# Editing a nanobody against a DUF6894 domain-containing protein

The target, a DUF6894 domain-containing protein from Alphaproteobacteria (possibly one domain of it): MPRYFLDFSDAKGKIVDREGIDLADRSAARAEVNTTLSELARDLPPDEDRMMLVARVRDEAGGVLMIATLSLVVEWTT

The starting nanobody binder, numbered sequentially rather than by an antibody scheme: EVQLVESGGGLVQPGGSLRLSCAASGFSIRTYQMSWVRQAPGKGLEWIGRINLFGKTKYNPSLQSLVTISRDNSKNTLYLQMNSLRAEDTATYYCARRGPGSTGLAYWGQGTTVTVSS

The predicted pose of the binder on its target:
Amino acid sequence: MPRYFLDFSDAKGKIVDREGIDLADRSAARAEVNTTLSELARDLPPDEDRMMLVARVRDEAGGVLMIATLSLVVEWTT
Amino acid sequence: EVQLVESGGGLVQPGGSLRLSCAASGFSIRTYQMSWVRQAPGKGLEWIGRINLFGKTKYNPSLQSLVTISRDNSKNTLYLQMNSLRAEDTATYYCARRGPGSTGLAYWGQGTTVTVSS
Repeated sequence: MPRYFLDFSDAKGKIVDREGIDLADRSAARAEVNTTLSELARDLPPDEDRMMLVARVRDEAGGVLMIATLSLVVEWTT
Repeated sequence: EVQLVESGGGLVQPGGSLRLSCAASGFSIRTYQMSWVRQAPGKGLEWIGRINLFGKTKYNPSLQSLVTISRDNSKNTLYLQMNSLRAEDTATYYCARRGPGSTGLAYWGQGTTVTVSS
């Protein structure tokens, strides 16, 4: 199985995955990222008007294969 | 290979405290949400709480005054601090992680048994 490294960041900090995880292919790595971003989004304060979560998938060569961004921007019109 | 090994269980008197450990290998606990679950003898699984990648915790409301989840990322270890233990807290305690691409908990340790008895 290929090994992928899943880095995550928000406004306050960054997590670098030094160990990695064995996943079947790129599609499995994308699904892993989507699942983790969804979990993190559920933990955000409900009154947050701006948020951004970023995930980076790296391969064993250190190349970035994918960048995924989940963001919310709330603008009150009144 | 993903492995989780719980430790620190044992016999404790009512009102006592105990800290459980969960040693993780094959992945970094820093990049996964980690959960604690327990099962009392003859009962179903009861969710205790979890800690997310950025250190935010969430607890079962019925247990939140009794438990604290923490981790030491440099030791790749998850902790459960339990205080003011009661007989009904007698259970096998498990740490757990979700499976690949899934919201369901799939990786579990063998469990560590806590017995609260006079």

All structures and binding effects described here were computed, not measured.

## L53K

On this prediction, L53K would make binding far weaker. In the binder's CDR2 loop, L53 had rested against target F8, I15, T36 and L40, a largely nonpolar patch. The lysine mutant could not be placed reliably on the target, plausibly because burying a charge among such residues is costly.

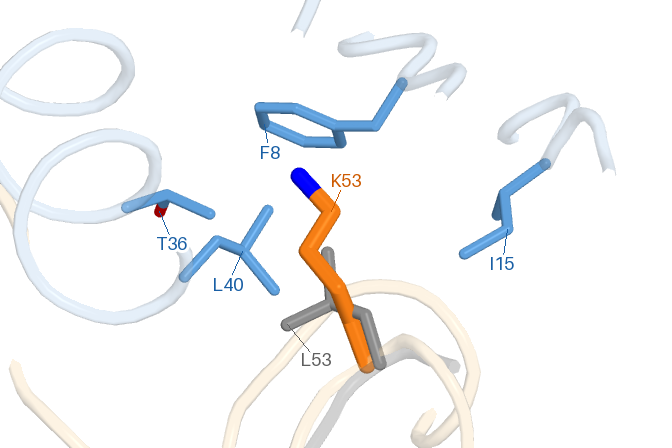
L53K laid onto the earlier design's pose, with the old side chain gray, the new one orange, and target F8, I15, T36 and L40 blue. Dashes in these pictures mark polar contacts in a single prediction; only those that persist from model to model count as bonds in the text.

## N52S

For mutant N52S, predicted binding was greatly diminished. N52, also in CDR2, had lain against target L40 and hydrogen-bonded to target D43. With serine, no dependable bound arrangement emerged. Serine can form hydrogen bonds too, but it is shorter and may not have reached the same partners.

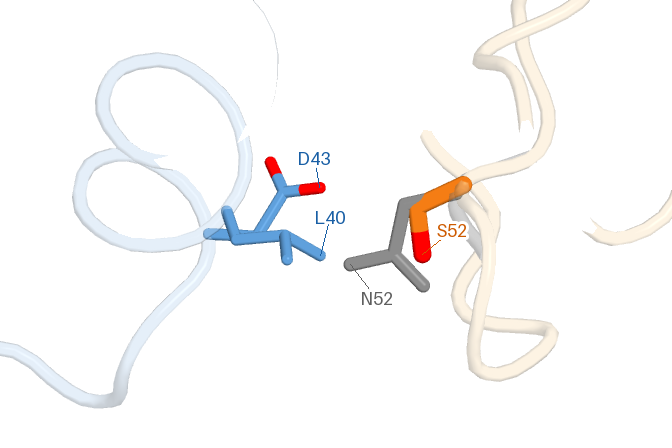
N52S with target L40 and D43.

## G26R

Carrying G26R, the binder was expected to attach about as firmly as before, so the starting design stayed. The backbone of G26, in CDR1, had hydrogen-bonded to target E19. Arginine only brushed target R3, E19, G20 and I21, suggesting that neither the old bond nor the new side chain contributed much.

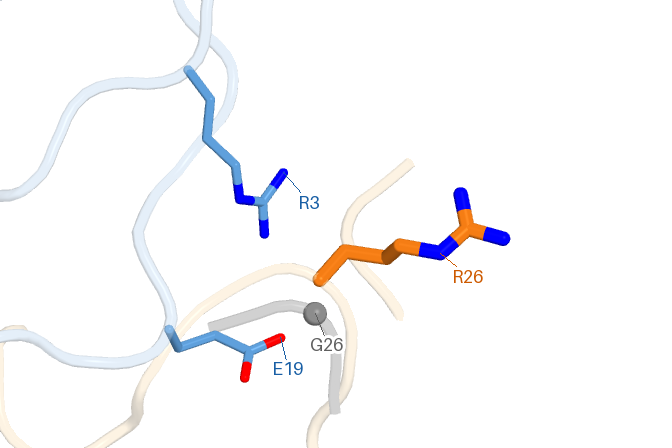
G26R with target R3 and E19.

## R30K

By the prediction, R30K would leave binding about the same, and it was not kept. Like arginine, lysine at this CDR1 position leaned on target I15, and it added a hydrogen bond to the backbone of target V16. Such a bond may gain little when it merely replaces one to water.

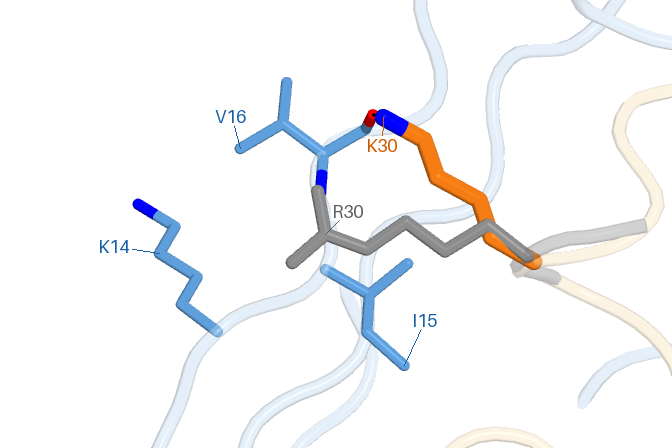
R30K with target K14, I15 and V16.

## F54E

Mutant F54E showed sharply diminished binding in the model. The CDR2 phenylalanine had nestled against target F8, S9, D10, I15 and L40, whereas the mutant had no trustworthy placement. Glutamate probably cost both the ring's nonpolar surface and some repulsion from target D10.

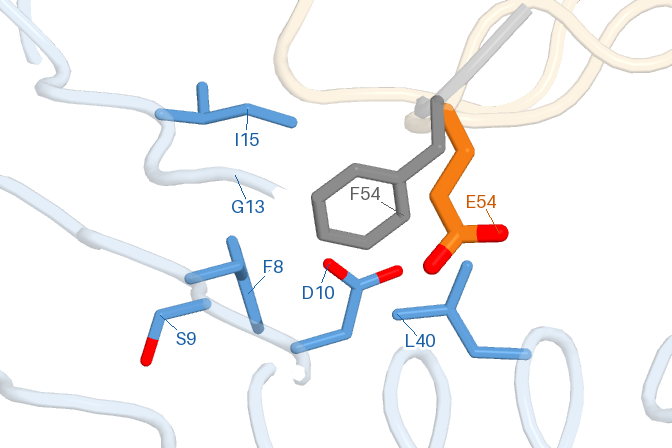
F54E laid onto the earlier design's pose, with target F8, S9, D10, G13, I15 and L40.

## S28I/F54R

With S28I/F54R, the binder was predicted to attach far less firmly, and its position on the target was uncertain. S28 in CDR1 had only grazed target D17 and E19, while binder F54 had been closely packed. Losing the ring was the likelier cause, as F54E also suggested, but the two edits were not separated.

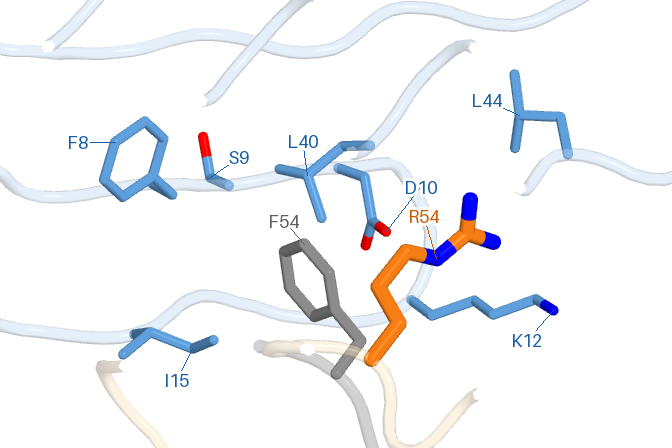
F54R with target F8, D10, I15 and L40 among its neighbors.

## Q33H/L53Y

On this prediction, Q33H/L53Y would make binding much weaker. Q33 in CDR1 had made only light contact with target E39 and D43, and the mutant gave no reliable complex. Tyrosine may have been too bulky for the leucine's place among target F8, I15, T36 and L40, although Q33H could have contributed.

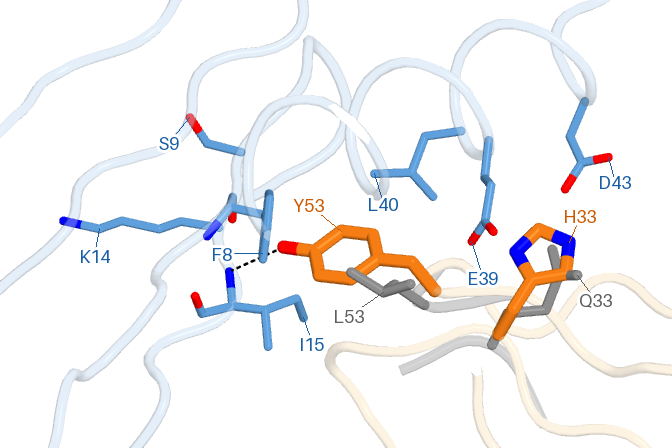
Q33H/L53Y with target residues including F8, I15, E39, L40 and D43.

## R30P

For mutant R30P, predicted binding was enhanced, and it replaced the starting design as the best design so far. Proline sat against target I15 just as arginine had, so the contacts did not explain the gain. It may have stiffened CDR1 usefully, or an uncharged side chain may have suited its nonpolar partner better.

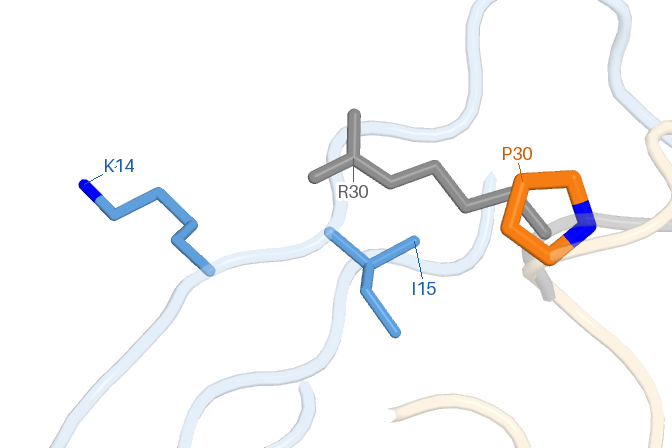
R30P with target K14 and I15.

## P30I/G104E

Carrying P30I/G104E, the binder was expected to attach more firmly still, and both edits were carried forward. Isoleucine kept proline's contact with target I15, while binder position 104, in CDR3, had no lasting target contact before or after.

A better nonpolar fit at position 30 was one possible reason. However, a residue can influence loop shape or overall charge without touching the target, so neither edit could take the credit alone.

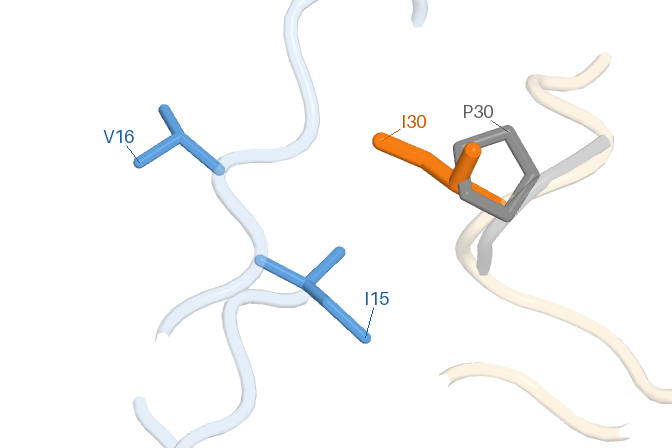
P30I with target I15 and V16.

## S28H/F54W

As modelled, S28H/F54W would make binding weaker than in the best design so far. Histidine settled against target D17 and E19, which serine had only skimmed. Tryptophan kept target S9, D10 and I15 but exchanged F8 and L40 for G13 and K14.

Nearby, binder N52 lost its packing with target L40, and binder K56 lost its hydrogen bond to the backbone of target D43. CDR2 seemed to have shifted, but this mutant could not show which edit did the harm.

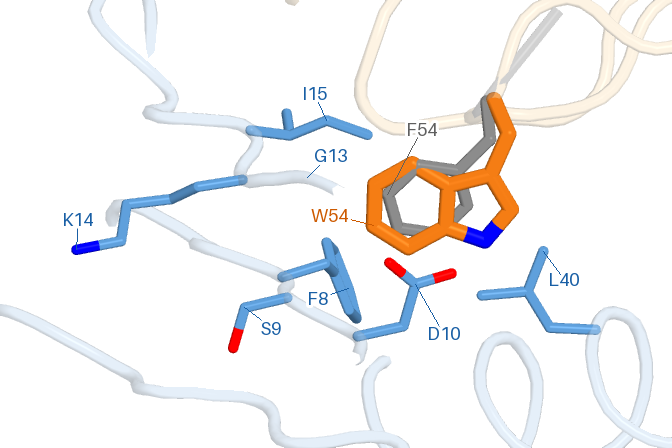
F54W with target F8, S9, D10, G13, K14, I15 and L40.

## G26R on the R30I/G104E design

For mutant G26R on this newer background, predicted binding was merely preserved, and the edit was left out. Glycine had lightly touched target R3, E19, G20 and I21. Arginine formed a salt bridge with target D22 and, through its backbone, a hydrogen bond to target R3. It also brought its positive charge close to that of R3, which may have cancelled the benefit.

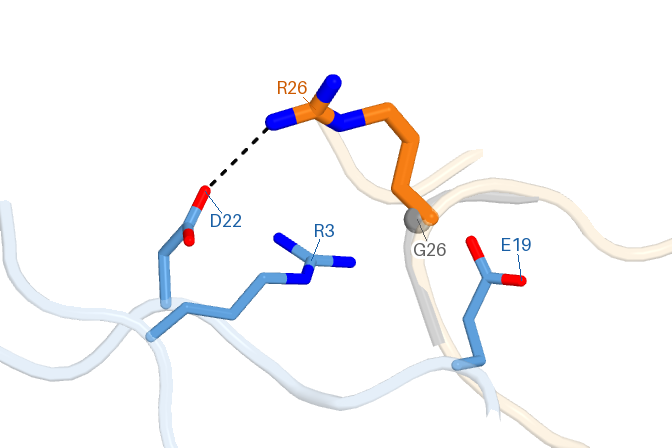
G26R with target R3, E19 and D22.

## F27L

Carrying F27L, the binder was predicted to hold on far less firmly. F27 in CDR1 had only brushed target E19, G20 and I21, and leucine retained just the light touch on E19.

The changes spread further. Binder L53 lost target I15, and binder R98 lost its hydrogen bond to the backbone of target E32. Meanwhile, binder R97 gained a salt bridge with target E32, and binder R98 and P100 gained packing against target E39 and L23, respectively. This mixed picture did not explain so large a loss; perhaps the ring supported the binder's own loops.

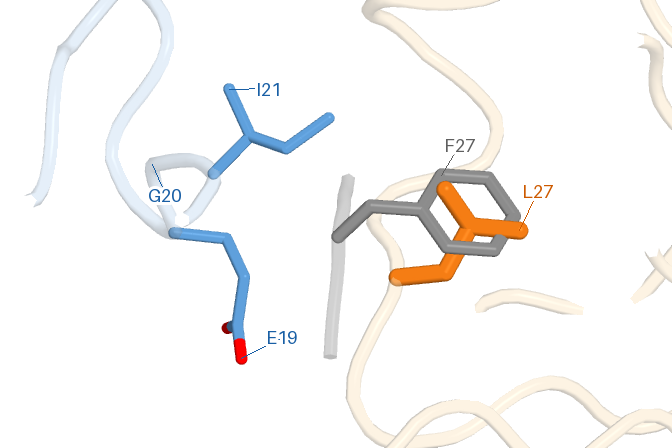
F27L with target E19, G20 and I21.

## L53F

On this prediction, L53F would weaken binding greatly. Phenylalanine kept the leucine's contacts with target T36 and L40 but lost F8 and I15. Binder F54 also parted from target F8, and binder K56 lost its bond to the backbone of target D43. Being nonpolar was apparently not enough here, and the shape of leucine seemed to matter too.

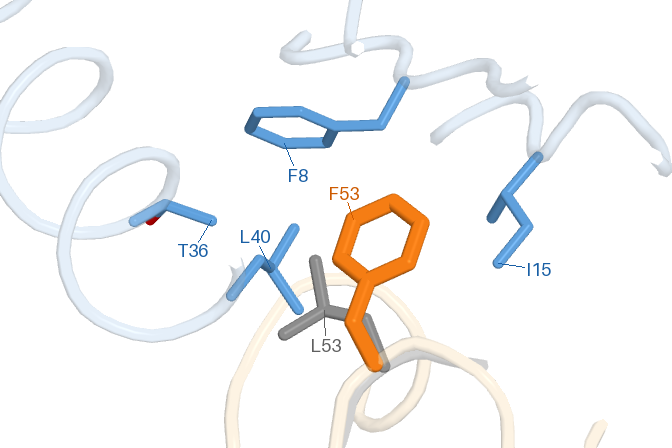
L53F with target F8, I15, T36 and L40.

## R98L

For mutant R98L, computed binding was severely diminished, with no convincing bound position. R98 in CDR3 had gripped a target helix through salt bridges with E32 and E39, hydrogen bonds to T36 and the E32 backbone, and packing against T35. Leucine offers neither charge nor side-chain hydrogen bonds, which probably left this acidic surface poorly matched.

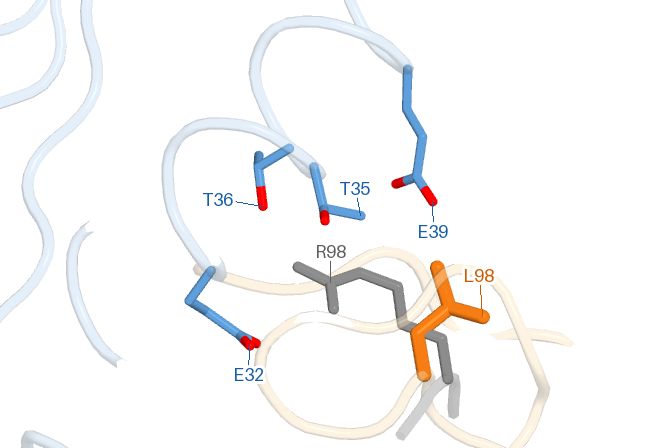
R98L with target E32, T35, T36 and E39.

## Y32I

With Y32I, the binder was expected to attach more firmly, and this became the best design so far. The CDR1 tyrosine had lain against target I21 and hydrogen-bonded to target E32, whereas isoleucine scarcely reached E32.

Elsewhere, binder F27 now packed against target I21, binder R98 against target E39, and binder P100 against target L23, although R98 lost its bond to the backbone of target E32. The smaller side chain may have let its neighbors settle closer, outweighing the contacts it gave up.

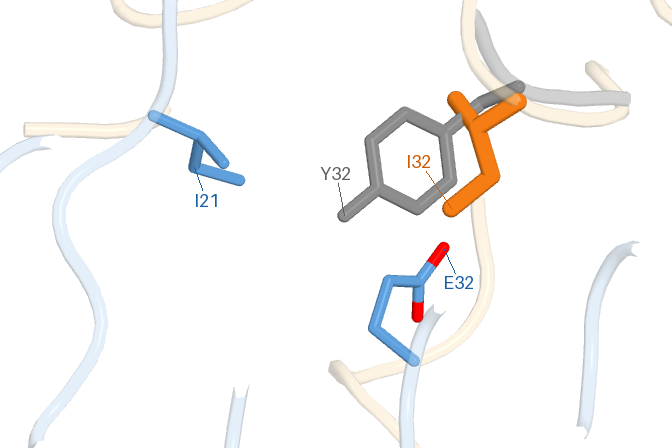
Y32I with target I21 and E32.

## N52K

By the prediction, N52K would make binding far weaker. Lysine still touched target L40, replaced the hydrogen bond to target D43 with a salt bridge and packing, and bonded to the backbone of target E39. Binder S28 gained contact with target E19, and binder F54 with target G13 and K14, while binder K56 lost its bond to the backbone of target D43.

These mostly added contacts did not account for the result. Since serine had also fared badly, the site may have needed asparagine's particular size and polarity.

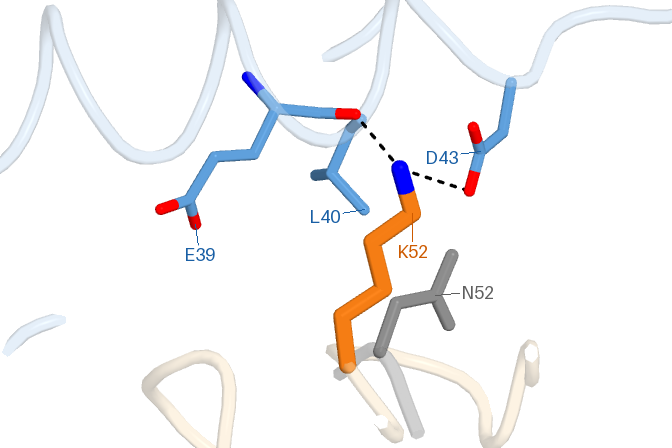
N52K with target E39, L40 and D43.

## F54W

For mutant F54W, predicted binding was roughly preserved, and phenylalanine stayed. Tryptophan again traded target F8 and L40 for G13 and K14 while keeping S9, D10 and I15, and binder K56 stopped packing against target D43. The site thus appeared to accept another aromatic ring. This cast suspicion on S28H in the earlier pair, though the background had since changed.

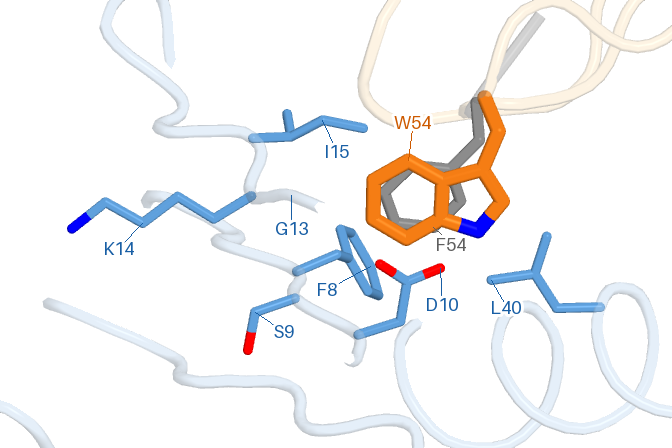
F54W with target F8, S9, D10, G13, K14, I15 and L40.

## K56N

Carrying K56N, the binder was predicted to attach with about equal firmness, and the edit was not adopted. K56 in CDR2 had rested on target D43 and hydrogen-bonded to its backbone, while asparagine made no persistent contact. Those interactions therefore looked dispensable, and their loss in earlier mutants was more likely a sign of loop movement than a cause of harm.

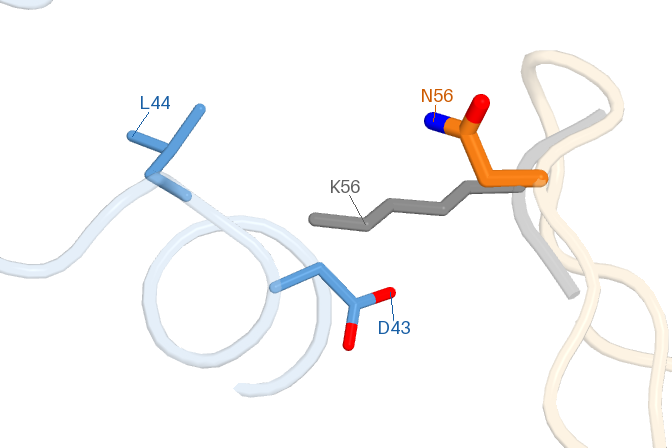
K56N with target D43 and L44.

## I30S/K56R

On this prediction, I30S/K56R would make binding weaker. Serine hardly met target I15, where isoleucine had packed, and arginine kept only a faint contact with target D43. Because K56N had been tolerated, the lost nonpolar contact at binder position 30 was the likelier cause, but a penalty from arginine could not be excluded.

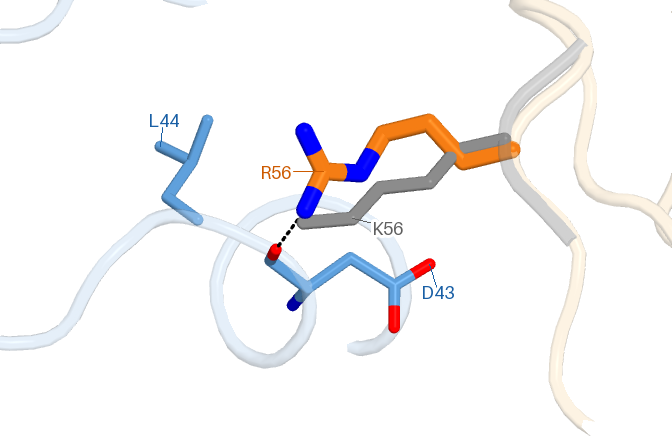
K56R with target D43 and L44.

## R30I/Y32I/G104E and what the target wants

The best design overall carried R30I/Y32I/G104E, had a confidently modelled interface, and was predicted to bind far better than the starting design.

Its sequence: EVQLVESGGGLVQPGGSLRLSCAASGFSIITIQMSWVRQAPGKGLEWIGRINLFGKTKYNPSLQSLVTISRDNSKNTLYLQMNSLRAEDTATYYCARRGPGSTELAYWGQGTTVTVSS

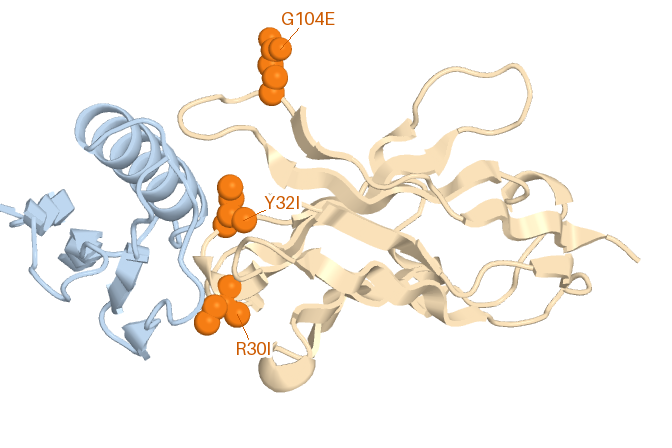
The whole final complex, with the target pale blue, the binder pale orange, and the side chains of R30I/Y32I/G104E as orange spheres.

The predictions favored a binder that covered the target's nonpolar F8, I15 and L40 with leucine at position 53 and an aromatic ring at 54. They also favored asparagine at binder position 52, beside target L40 and D43, and arginine at binder position 98, facing the acidic target E32 and E39. Binder R50 and K58 formed salt bridges with target D43 in the final model, but neither was tested by an edit.

In the binder's CDR1, the predictions preferred phenylalanine at 27, a nonpolar residue at 30 against target I15, and isoleucine over tyrosine at 32. G26R and K56N made little difference, and the contribution of G104E remained unresolved.

The binder edits to avoid, on these predictions, were a charge or an aromatic ring at 53, a charge at 54, serine or lysine at 52, and leucine in place of F27 or R98.